# Fitting a minibinder to a helical patch on a MarR regulator

How can a small protein cover a surface where oily and charged side chains sit side by side? This site, on a MarR-family DNA-binding transcriptional regulator from Paraburkholderia, mixes valine and leucine with glutamate, glutamine, threonine and arginine. Burying hydrocarbon is generally favorable, whereas polar groups are costly to take out of water.

Target sequence: MRAGMRAARQRVDAKDQVKEPAKEPVKDPAKGQMKDRAKNASDTADGRLSDAAQDAAAATRGVSYFLTFKLDLIKSEMISRANAAYRPVVGLDVRSLRVLRIICDTPGITATTLKELTLIEKTLLSKLVADLIERKLVRRSIHPDDARHFQLWSTAAGKRIRTASDELGQVLETEMLSILSADEREELNRIVDKLVDVFRRSGKSRGD

Starting binder sequence: SSSKEELERIIIRFAKALLEALGNKNDEQFEEAVAEIKRSLSGPDFNITDIVAKVIAILLERQ

Co-folded model of the target and the binder:
């Protein structure tokens, strides 16, 4: 019984009054076992304890483990919220926006270099690029030195979408980190930047 | 205090960037979005996600 507490929430807040009687929603408990909820950890949490008990147990256990687990939880939640916000605004998710941003920043980039920078599997990357082209956010041209390769370019519309998504991302990050004070956010950024800098150098010198 | 002012500025920047991305130069819609942002942030218990959704609705509304 999922609380559907209504994940459906109050989006229908003002609505029900302005229209005719809404037909009751066809709720289907569906097999909500879709991927994004079914992290391994959540599956092994077993049972359907009350939501409050499950939340308390998970929070207590999760916070006590290694830093990498904590960072994965933070990253996964931030990406999930970002996708929920980007999709209705620009019709793209974080992964497609990352591809668009790299093309905007590297005009004429080849598909090979784009794959190396995004680490996205080739078939999926092709689909993402094709979608961006269909939306007229990206265009391609034949490489001047090798007709078997294409170069990718952002359009004016692609640059505008990239700018709007960057601004929305800043709003979302501010909201998601609002439990932190301004000093805490600053210190967190310094610590994370130090780690990113170290790992970026290590990756370059060891294995790419 | 200054947190609300920072949020206000950031959300207004988003509204401006979205209006430009939509290709509509409608100062009236932008002013309506700014007024909504200020009104929503001045109330108690505001929700940033709801404010963003209202801004999007205002800017996507046709003239």
């Amino acid at each position: 019984m999922r609380a559907g507490m209504r994940a459906a929430r109050q989006r229908v807040d003002a609505k029900d009054q302005v229209k005719e009687p809404a037909k009751e929603p066809v709720k289907d408990p569906a097999k909500g076992q879709m991927k994004d909820r079914a992290k391994n950890a959540s599956d092994t949490a077993d049972g359907r304890l009350s939501d409050a008990a499950q939340d308390a147990a998970a929070a207590t256990r999760g916070v006590s483990y290694f830093l990498t687990f904590k960072l994965d939880l933070i990253k996964s939640e931030m990406i999930s919220r970002a996708n929920a916000a980007y999709r209705p605004v620009v019709g793209l998710d974080v992964r497609s926006l990352r591809v668009l941003r790299i093309i905007c920043d590297t005009p004429g980039i080849t598909a090979t270099t784009l794959k190396e920078l995004t680490l996205i599997e080739k078939t999926l990357l092709s689909k993402l690029v094709a979608d961006l082209i269909e939306r007229k956010l990206v265009r391609r041209s034949i490489h001047p030195d090798d007709a078997r390769h294409f170069q990718l370019w952002s359009t004016a519309a692609g640059k505008r979408i990239r700018t709007a998504s960057d601004e929305l991302g800043q709003v979302l990050e501010t909201e998601m980190l609002s439990i932190l004070s301004a000093d805490e956010r600053e210190e967190l950024n310094r610590i994370v930047d130090k780690l990113v800098d170290v790992f970026r150098r290590s990756g370059k010198s060891r294995g790419d | 205090s200054s947190s609300k002012e920072e949020l206000e500025r950031i959300i207004i920047r988003f509204a401006k960037a979205l209006l430009e991305a939509l290709g509509n130069k409608n100062d009236e819609q932008f002013e309506e979005a700014v007024a909504e942002i200020k009104r929503s942030l001045s109330g108690p218990d505001f929700n940033i996600t709801d404010i963003v959704a209202k801004v999007i609705a205002i800017l996507l509304e046709r003239q």

The 63-residue binder meets the site with helices 1 and 3, which lie against target Val89 and the helical stretch from Arg160 to Glu175. All structures and binding effects here are computed, and none has been tested experimentally. Each variant is made from the best design so far, called the baseline, and compared with it.

## R13I

Could you tell me whether R13I improves affinity for the target?

Prediction: No, modeled affinity drops. Binder Arg13, on helix 1, rests against target Glu167, forms a salt bridge with it and hydrogen-bonds to Gln170. Isoleucine can supply neither polar interaction, which may explain the loss, although the variant has no reliable bound pose. Arg13 stays.

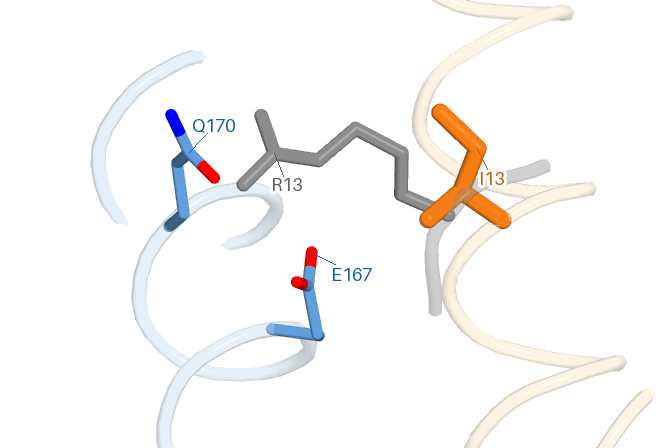
R13I beside target Glu167 and Gln170, with the old side chain gray, the new one orange and target residues blue. In every panel, a dashed line is a polar contact in that particular model; some don't hold up in repeat predictions, and the text doesn't count them.

## I48F

How does I48F compare with the baseline?

Prediction: It probably underperforms. Binder Ile48, on helix 3, lies against target Glu175. With phenylalanine the binder cannot be placed confidently, so crowding by the larger ring is only a possible cause. The replacement is dropped.

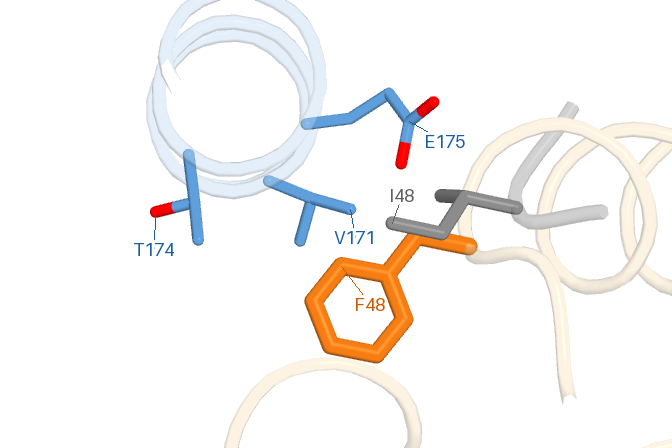
I48F near target Val171, Thr174 and Glu175.

## F14Y and T49R

Is there any binding penalty from F14Y with T49R?

Prediction: Yes, a penalty is expected. Binder Phe14, on helix 1, nestles among target Val89, Glu167 and Leu168, while Thr49, on helix 3, hydrogen-bonds to target Glu175. The pair adds a ring hydroxyl and a long cation, and the resulting pose is uncertain. Neither replacement can be blamed alone, and neither is kept.

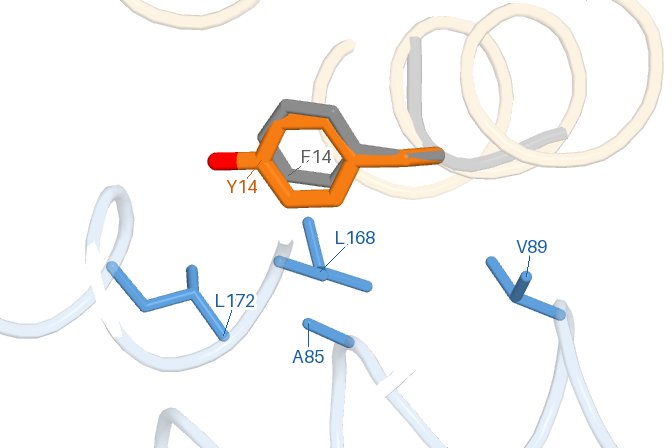
F14Y with target Ala85, Val89, Leu168 and Leu172, the old binder overlaid on the new pose.

## F14L and I48R

Where does the variant with F14L and I48R land relative to the baseline?

Prediction: Below it. The binder gives up both the aromatic ring against target Val89, Glu167 and Leu168 and the isoleucine against Glu175. Arginine could in principle pair with that glutamate, but no dependable pose emerges to show it. The two effects cannot be separated, and the baseline stands.

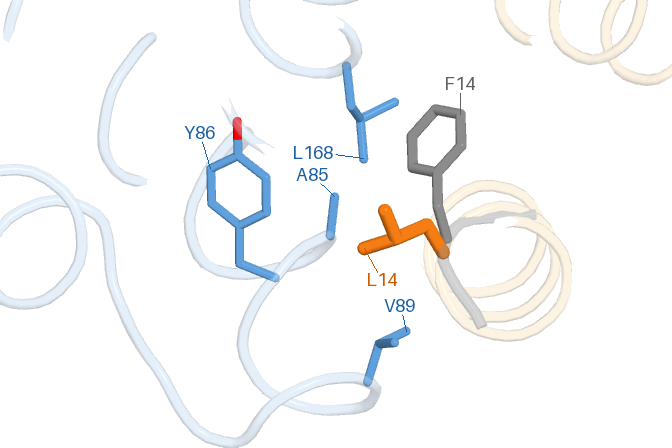
F14L with target Ala85, Tyr86, Val89 and Leu168, the old binder overlaid on the new pose.

## R13V

Does R13V improve the binder's affinity?

Prediction: No, computed affinity falls. Valine cannot reproduce binder Arg13's salt bridge to target Glu167 or its hydrogen bond to Gln170, and the binding geometry becomes doubtful. Together with R13I, this suggests that the position benefits from reach and positive charge. Arginine remains.

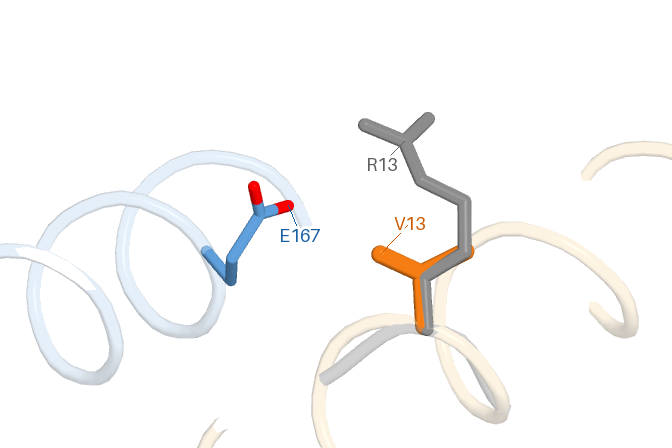
R13V beside target Glu167, the old binder superimposed on the new pose.

## I10L

How does the binder fare with I10L?

Prediction: It probably outperforms the baseline. On helix 1, binder Ile10 touches target Gln170 and Val171, whereas Leu10 touches Gln170 and Thr174. Leucine is the same size but branches farther from the backbone, which may suit both this surface and the binder's own helix. I10L is carried forward.

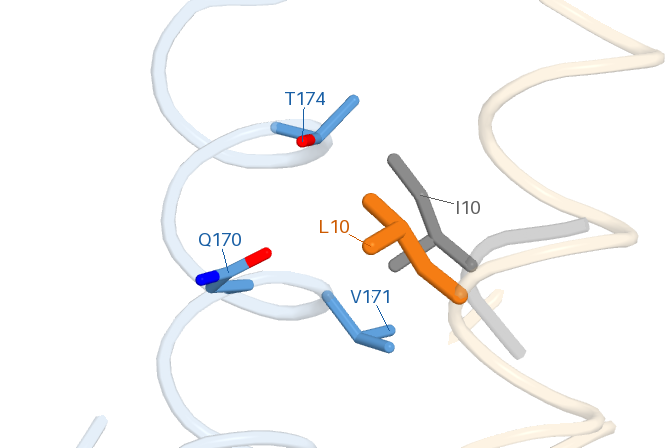
I10L against target Gln170, Val171 and Thr174.

## F14H and A21Q

Do F14H and A21Q together carry a binding penalty?

Prediction: Yes, a large one is predicted. In the baseline, binder Phe14 covers target Val89, Glu167 and Leu168, and Ala21, farther along helix 1, meets target Arg160. Both replacements introduce polar groups that may be costly to bury, but no trustworthy pose results and their shares of the loss are unknown. Both are discarded.

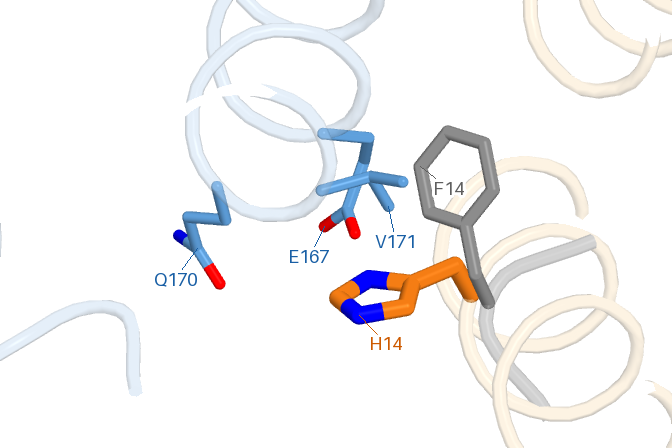
F14H with target Glu167, Gln170 and Val171, the old binder laid over the new pose.

## L60R

Where does L60R stand against the baseline?

Prediction: Above it. Binder Leu60, on helix 3, makes no consistent contact with the target. Arg60 hydrogen-bonds to the backbone of target Pro88 and Val89, and elsewhere binder Glu6 gains a salt bridge with target Arg185. The gain plausibly comes from a long hydrogen-bond donor reaching backbone carbonyls that leucine cannot use. L60R joins the baseline.

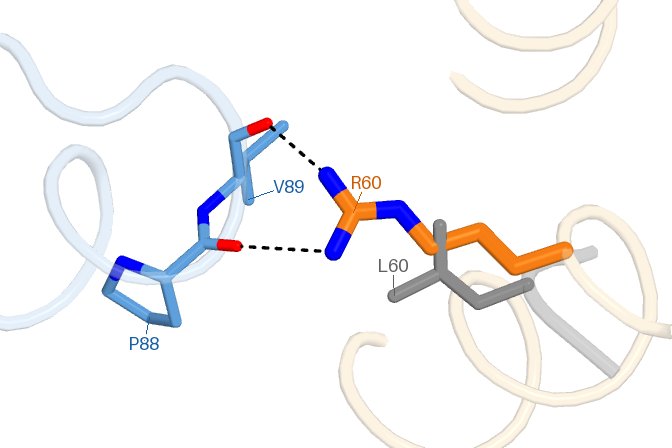
L60R beside target Pro88 and Val89.

## A21L

Would you expect A21L to improve affinity?

Prediction: No, modeled affinity holds about steady. Binder Ala21 touches target Arg160, and Leu21 also reaches Ile161 and Ala164. Binder Thr49 gains a hydrogen bond to target Glu175 as well. However, the binder loses Glu6's salt bridge to Arg185, Leu10's contact with Thr174 and Glu20's backbone hydrogen bond with Arg160. These changes may cancel out, and Ala21 stays.

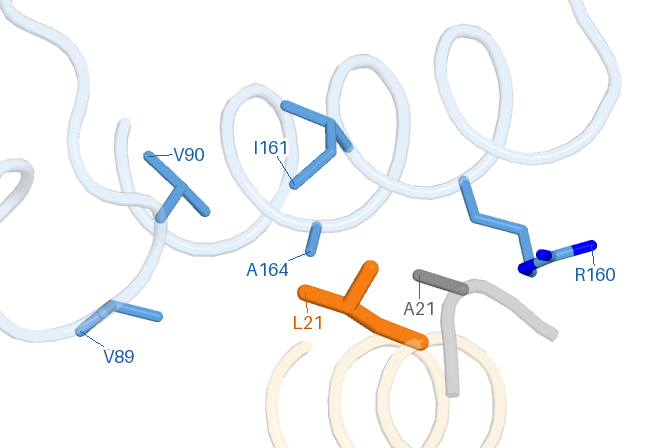
A21L among target Val89, Val90, Arg160, Ile161 and Ala164.

## L10Y

How does L10Y measure up to the baseline?

Prediction: It probably falls short. Binder Tyr10 keeps leucine's contact with target Gln170 but trades Thr174 for Val171. Binder Glu6 and Leu7 pick up contacts with target Thr174 and Glu175, respectively, while binder Glu20 loses its backbone hydrogen bond with Arg160. The bulky ring may change how helix 1 sits. Leu10 is retained.

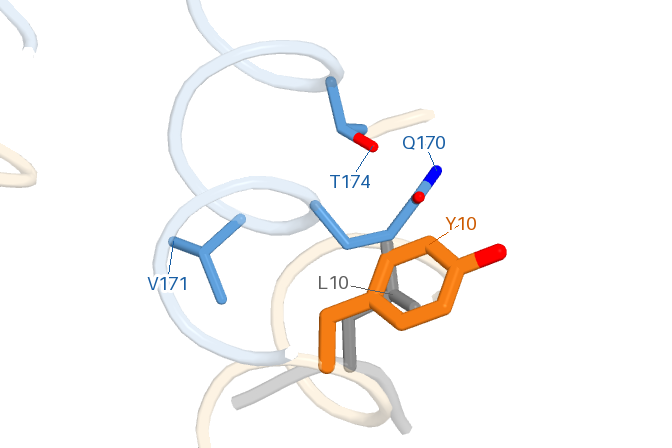
L10Y near target Gln170, Val171 and Thr174.

## L10F

Any binding penalty from L10F?

Prediction: Yes, a heavy computed penalty. Binder Phe10 keeps leucine's contacts with target Gln170 and Thr174 and adds Val171, and binder Glu6 and Leu7 again reach target Thr174 and Glu175. These contacts do not explain the loss, though with L10Y it suggests that aromatic rings fit poorly here. The baseline is unchanged.

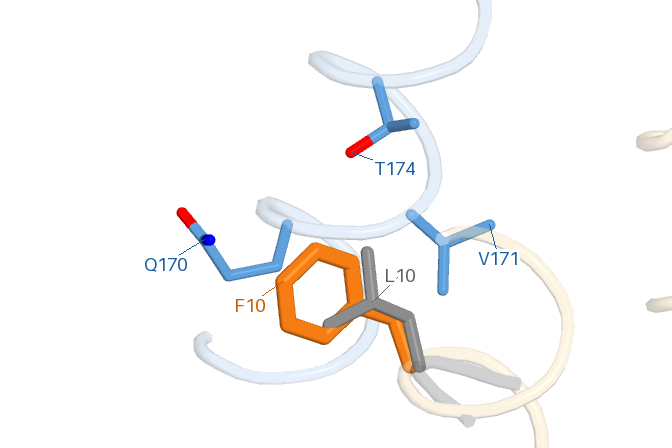
L10F near target Gln170, Val171 and Thr174.

## L10Q and V52I

Where does the combination of L10Q and V52I land?

Prediction: Above the baseline. Where binder Leu10 only lay against target Gln170 and Thr174, Gln10 hydrogen-bonds to Thr174. On helix 3, binder Ile52 keeps valine's contact with target Leu168 using a larger side chain. Binder Arg13 gains a hydrogen bond to target Gln170, while binder Glu6 loses its salt bridge to Arg185. Polar matching, fuller packing or both could be responsible, and the replacements go forward together.

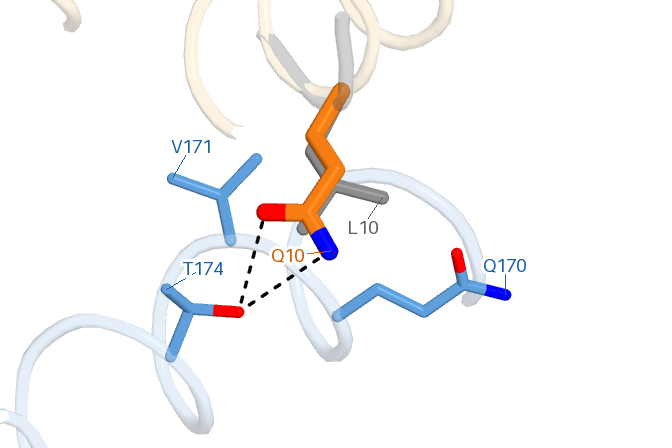
L10Q beside target Gln170, Val171 and Thr174.

## F14G

Can you say whether F14G improves affinity?

Prediction: No, predicted affinity drops sharply. Glycine removes the whole binder side chain that lay among target Val89, Glu167 and Leu168, and no convincing pose remains. Lost hydrophobic burial and a more flexible helix are both likely contributors. Phe14 stays.

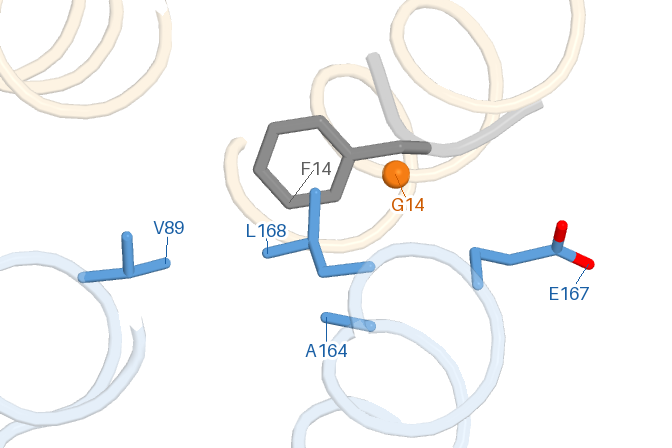
F14G among target Val89, Ala164, Glu167 and Leu168.

## I48V

How does I48V affect the binder's standing?

Prediction: It probably beats the baseline. Binder Val48 touches target Glu175 just as isoleucine did, and binder Gln10 now also settles against target Gln170 and Val171. Trimming helix 3 here may let helix 1 seat more closely. I48V is kept.

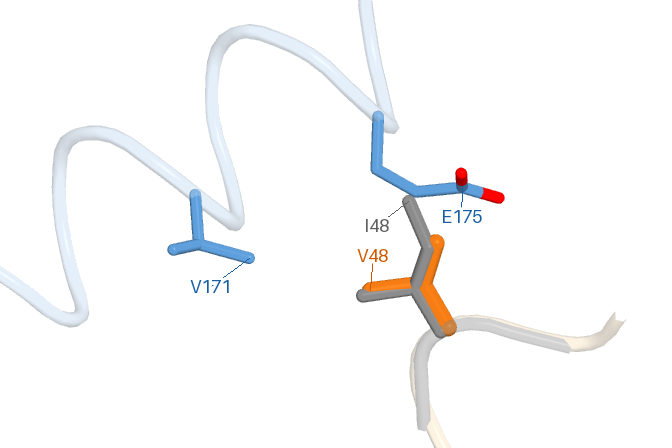
I48V near target Val171 and Glu175.

## F14Y

Does F14Y on its own bring a binding penalty?

Prediction: Yes, the expected penalty is large. Binder Tyr14 still touches target Glu167 and Leu168, but phenylalanine's contact with Val89 disappears and the binder moves on the target. The only addition is a hydroxyl, so this largely nonpolar spot seems to lack room or a partner for it. Phenylalanine is retained.

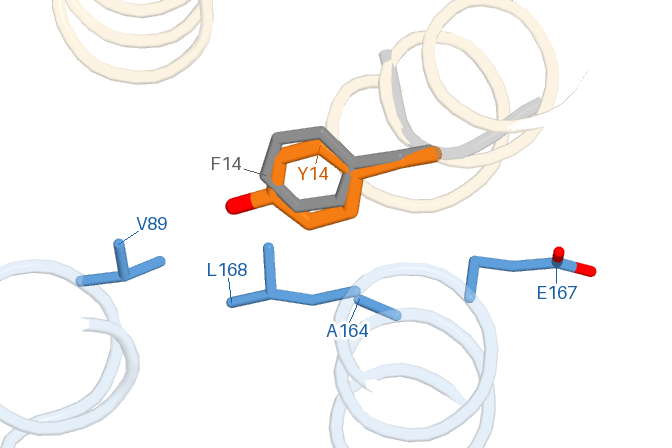
F14Y among target Val89, Ala164, Glu167 and Leu168.

## I11L

Where does I11L rank relative to the baseline?

Prediction: Roughly on par. At this helix 1 position, binder isoleucine and leucine both rest on target Val171. The contact appears to accept either branching pattern, and the baseline keeps Ile11.

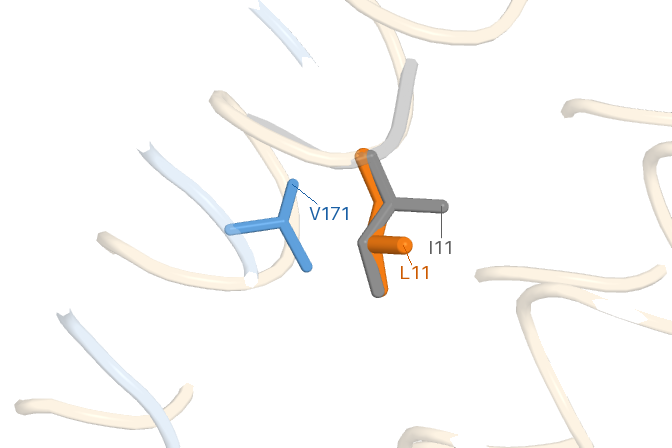
I11L against target Val171.

## I56V

Does affinity improve with I56V?

Prediction: Yes, modeled affinity improves. Binder Val56, on helix 3, meets target Val89, as Ile56 did. The unchanged contact does not explain the gain, though a smaller hydrophobic side chain may fit more comfortably. I56V enters the baseline.

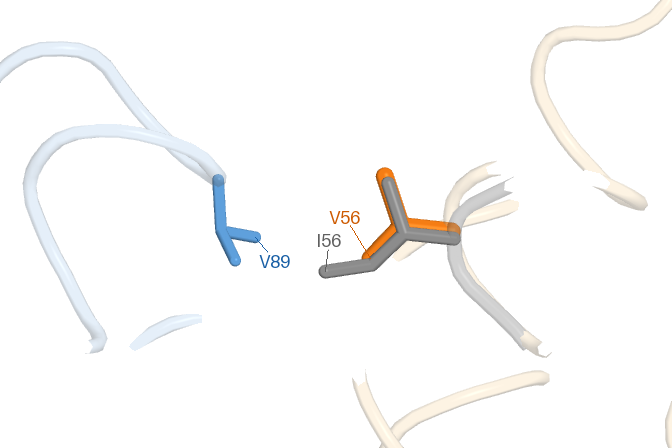
I56V against target Val89.

## V48Y

How does V48Y perform against the baseline?

Prediction: It probably does worse. Binder Tyr48 keeps valine's contact with target Glu175, but binder Leu7 loses target Thr174 and binder Gln10 loses Val171. Bulk here may hold helix 1 away from the surface, a reading consistent with the earlier phenylalanine, arginine and valine variants. Val48 stays.

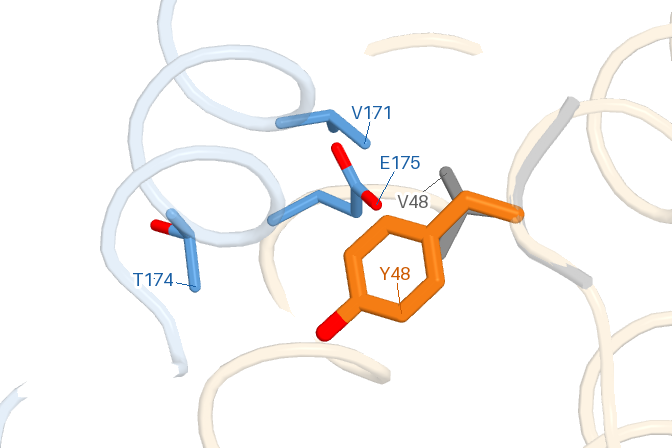
V48Y near target Val171, Thr174 and Glu175.

## Which design ranks highest?

The best design carries I10Q, I48V, V52I, I56V and L60R relative to the start. It is predicted to bind far better than the starting binder, and its interface is modeled with confidence.

Final binder sequence: SSSKEELERQIIRFAKALLEALGNKNDEQFEEAVAEIKRSLSGPDFNVTDIIAKVVAILRERQ

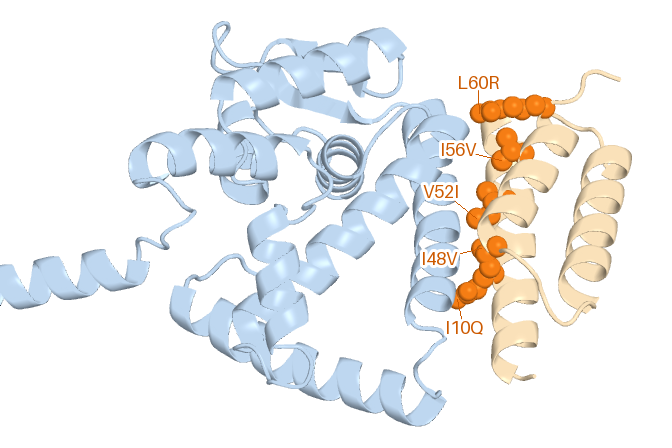
The whole final complex, with the target pale blue, the binder pale orange and side chains that differ from the start as orange spheres.

## What does this target want from a binder?

On binder helix 1, the predictions favor Phe14 against target Val89, Glu167 and Leu168, with Arg13 beside it to pair with Glu167. Position 10 prefers leucine to isoleucine or an aromatic ring. Glutamine there hydrogen-bonds to target Thr174, although its gain is seen only together with V52I. Binder position 11 accepts isoleucine or leucine, and position 21 alanine or leucine. Binder Leu7, Ala17, Leu18 and Glu20 also contact the target, but their preferences are untested.

On helix 3, the predictions favor compact aliphatic side chains: Val48 against target Glu175, Ile52 against Leu168 and Val56 against Val89. Binder Arg60 extends the interface by hydrogen-bonding to the target backbone at Pro88 and Val89.

The predictions argue against removing or hydroxylating the ring at binder position 14, putting short hydrophobic side chains at 13, and placing aromatic rings at 10 or 48. Extra contacts do not reliably improve predicted binding here, and the favored design combines closely sized hydrophobic side chains with polar ones that reach a partner.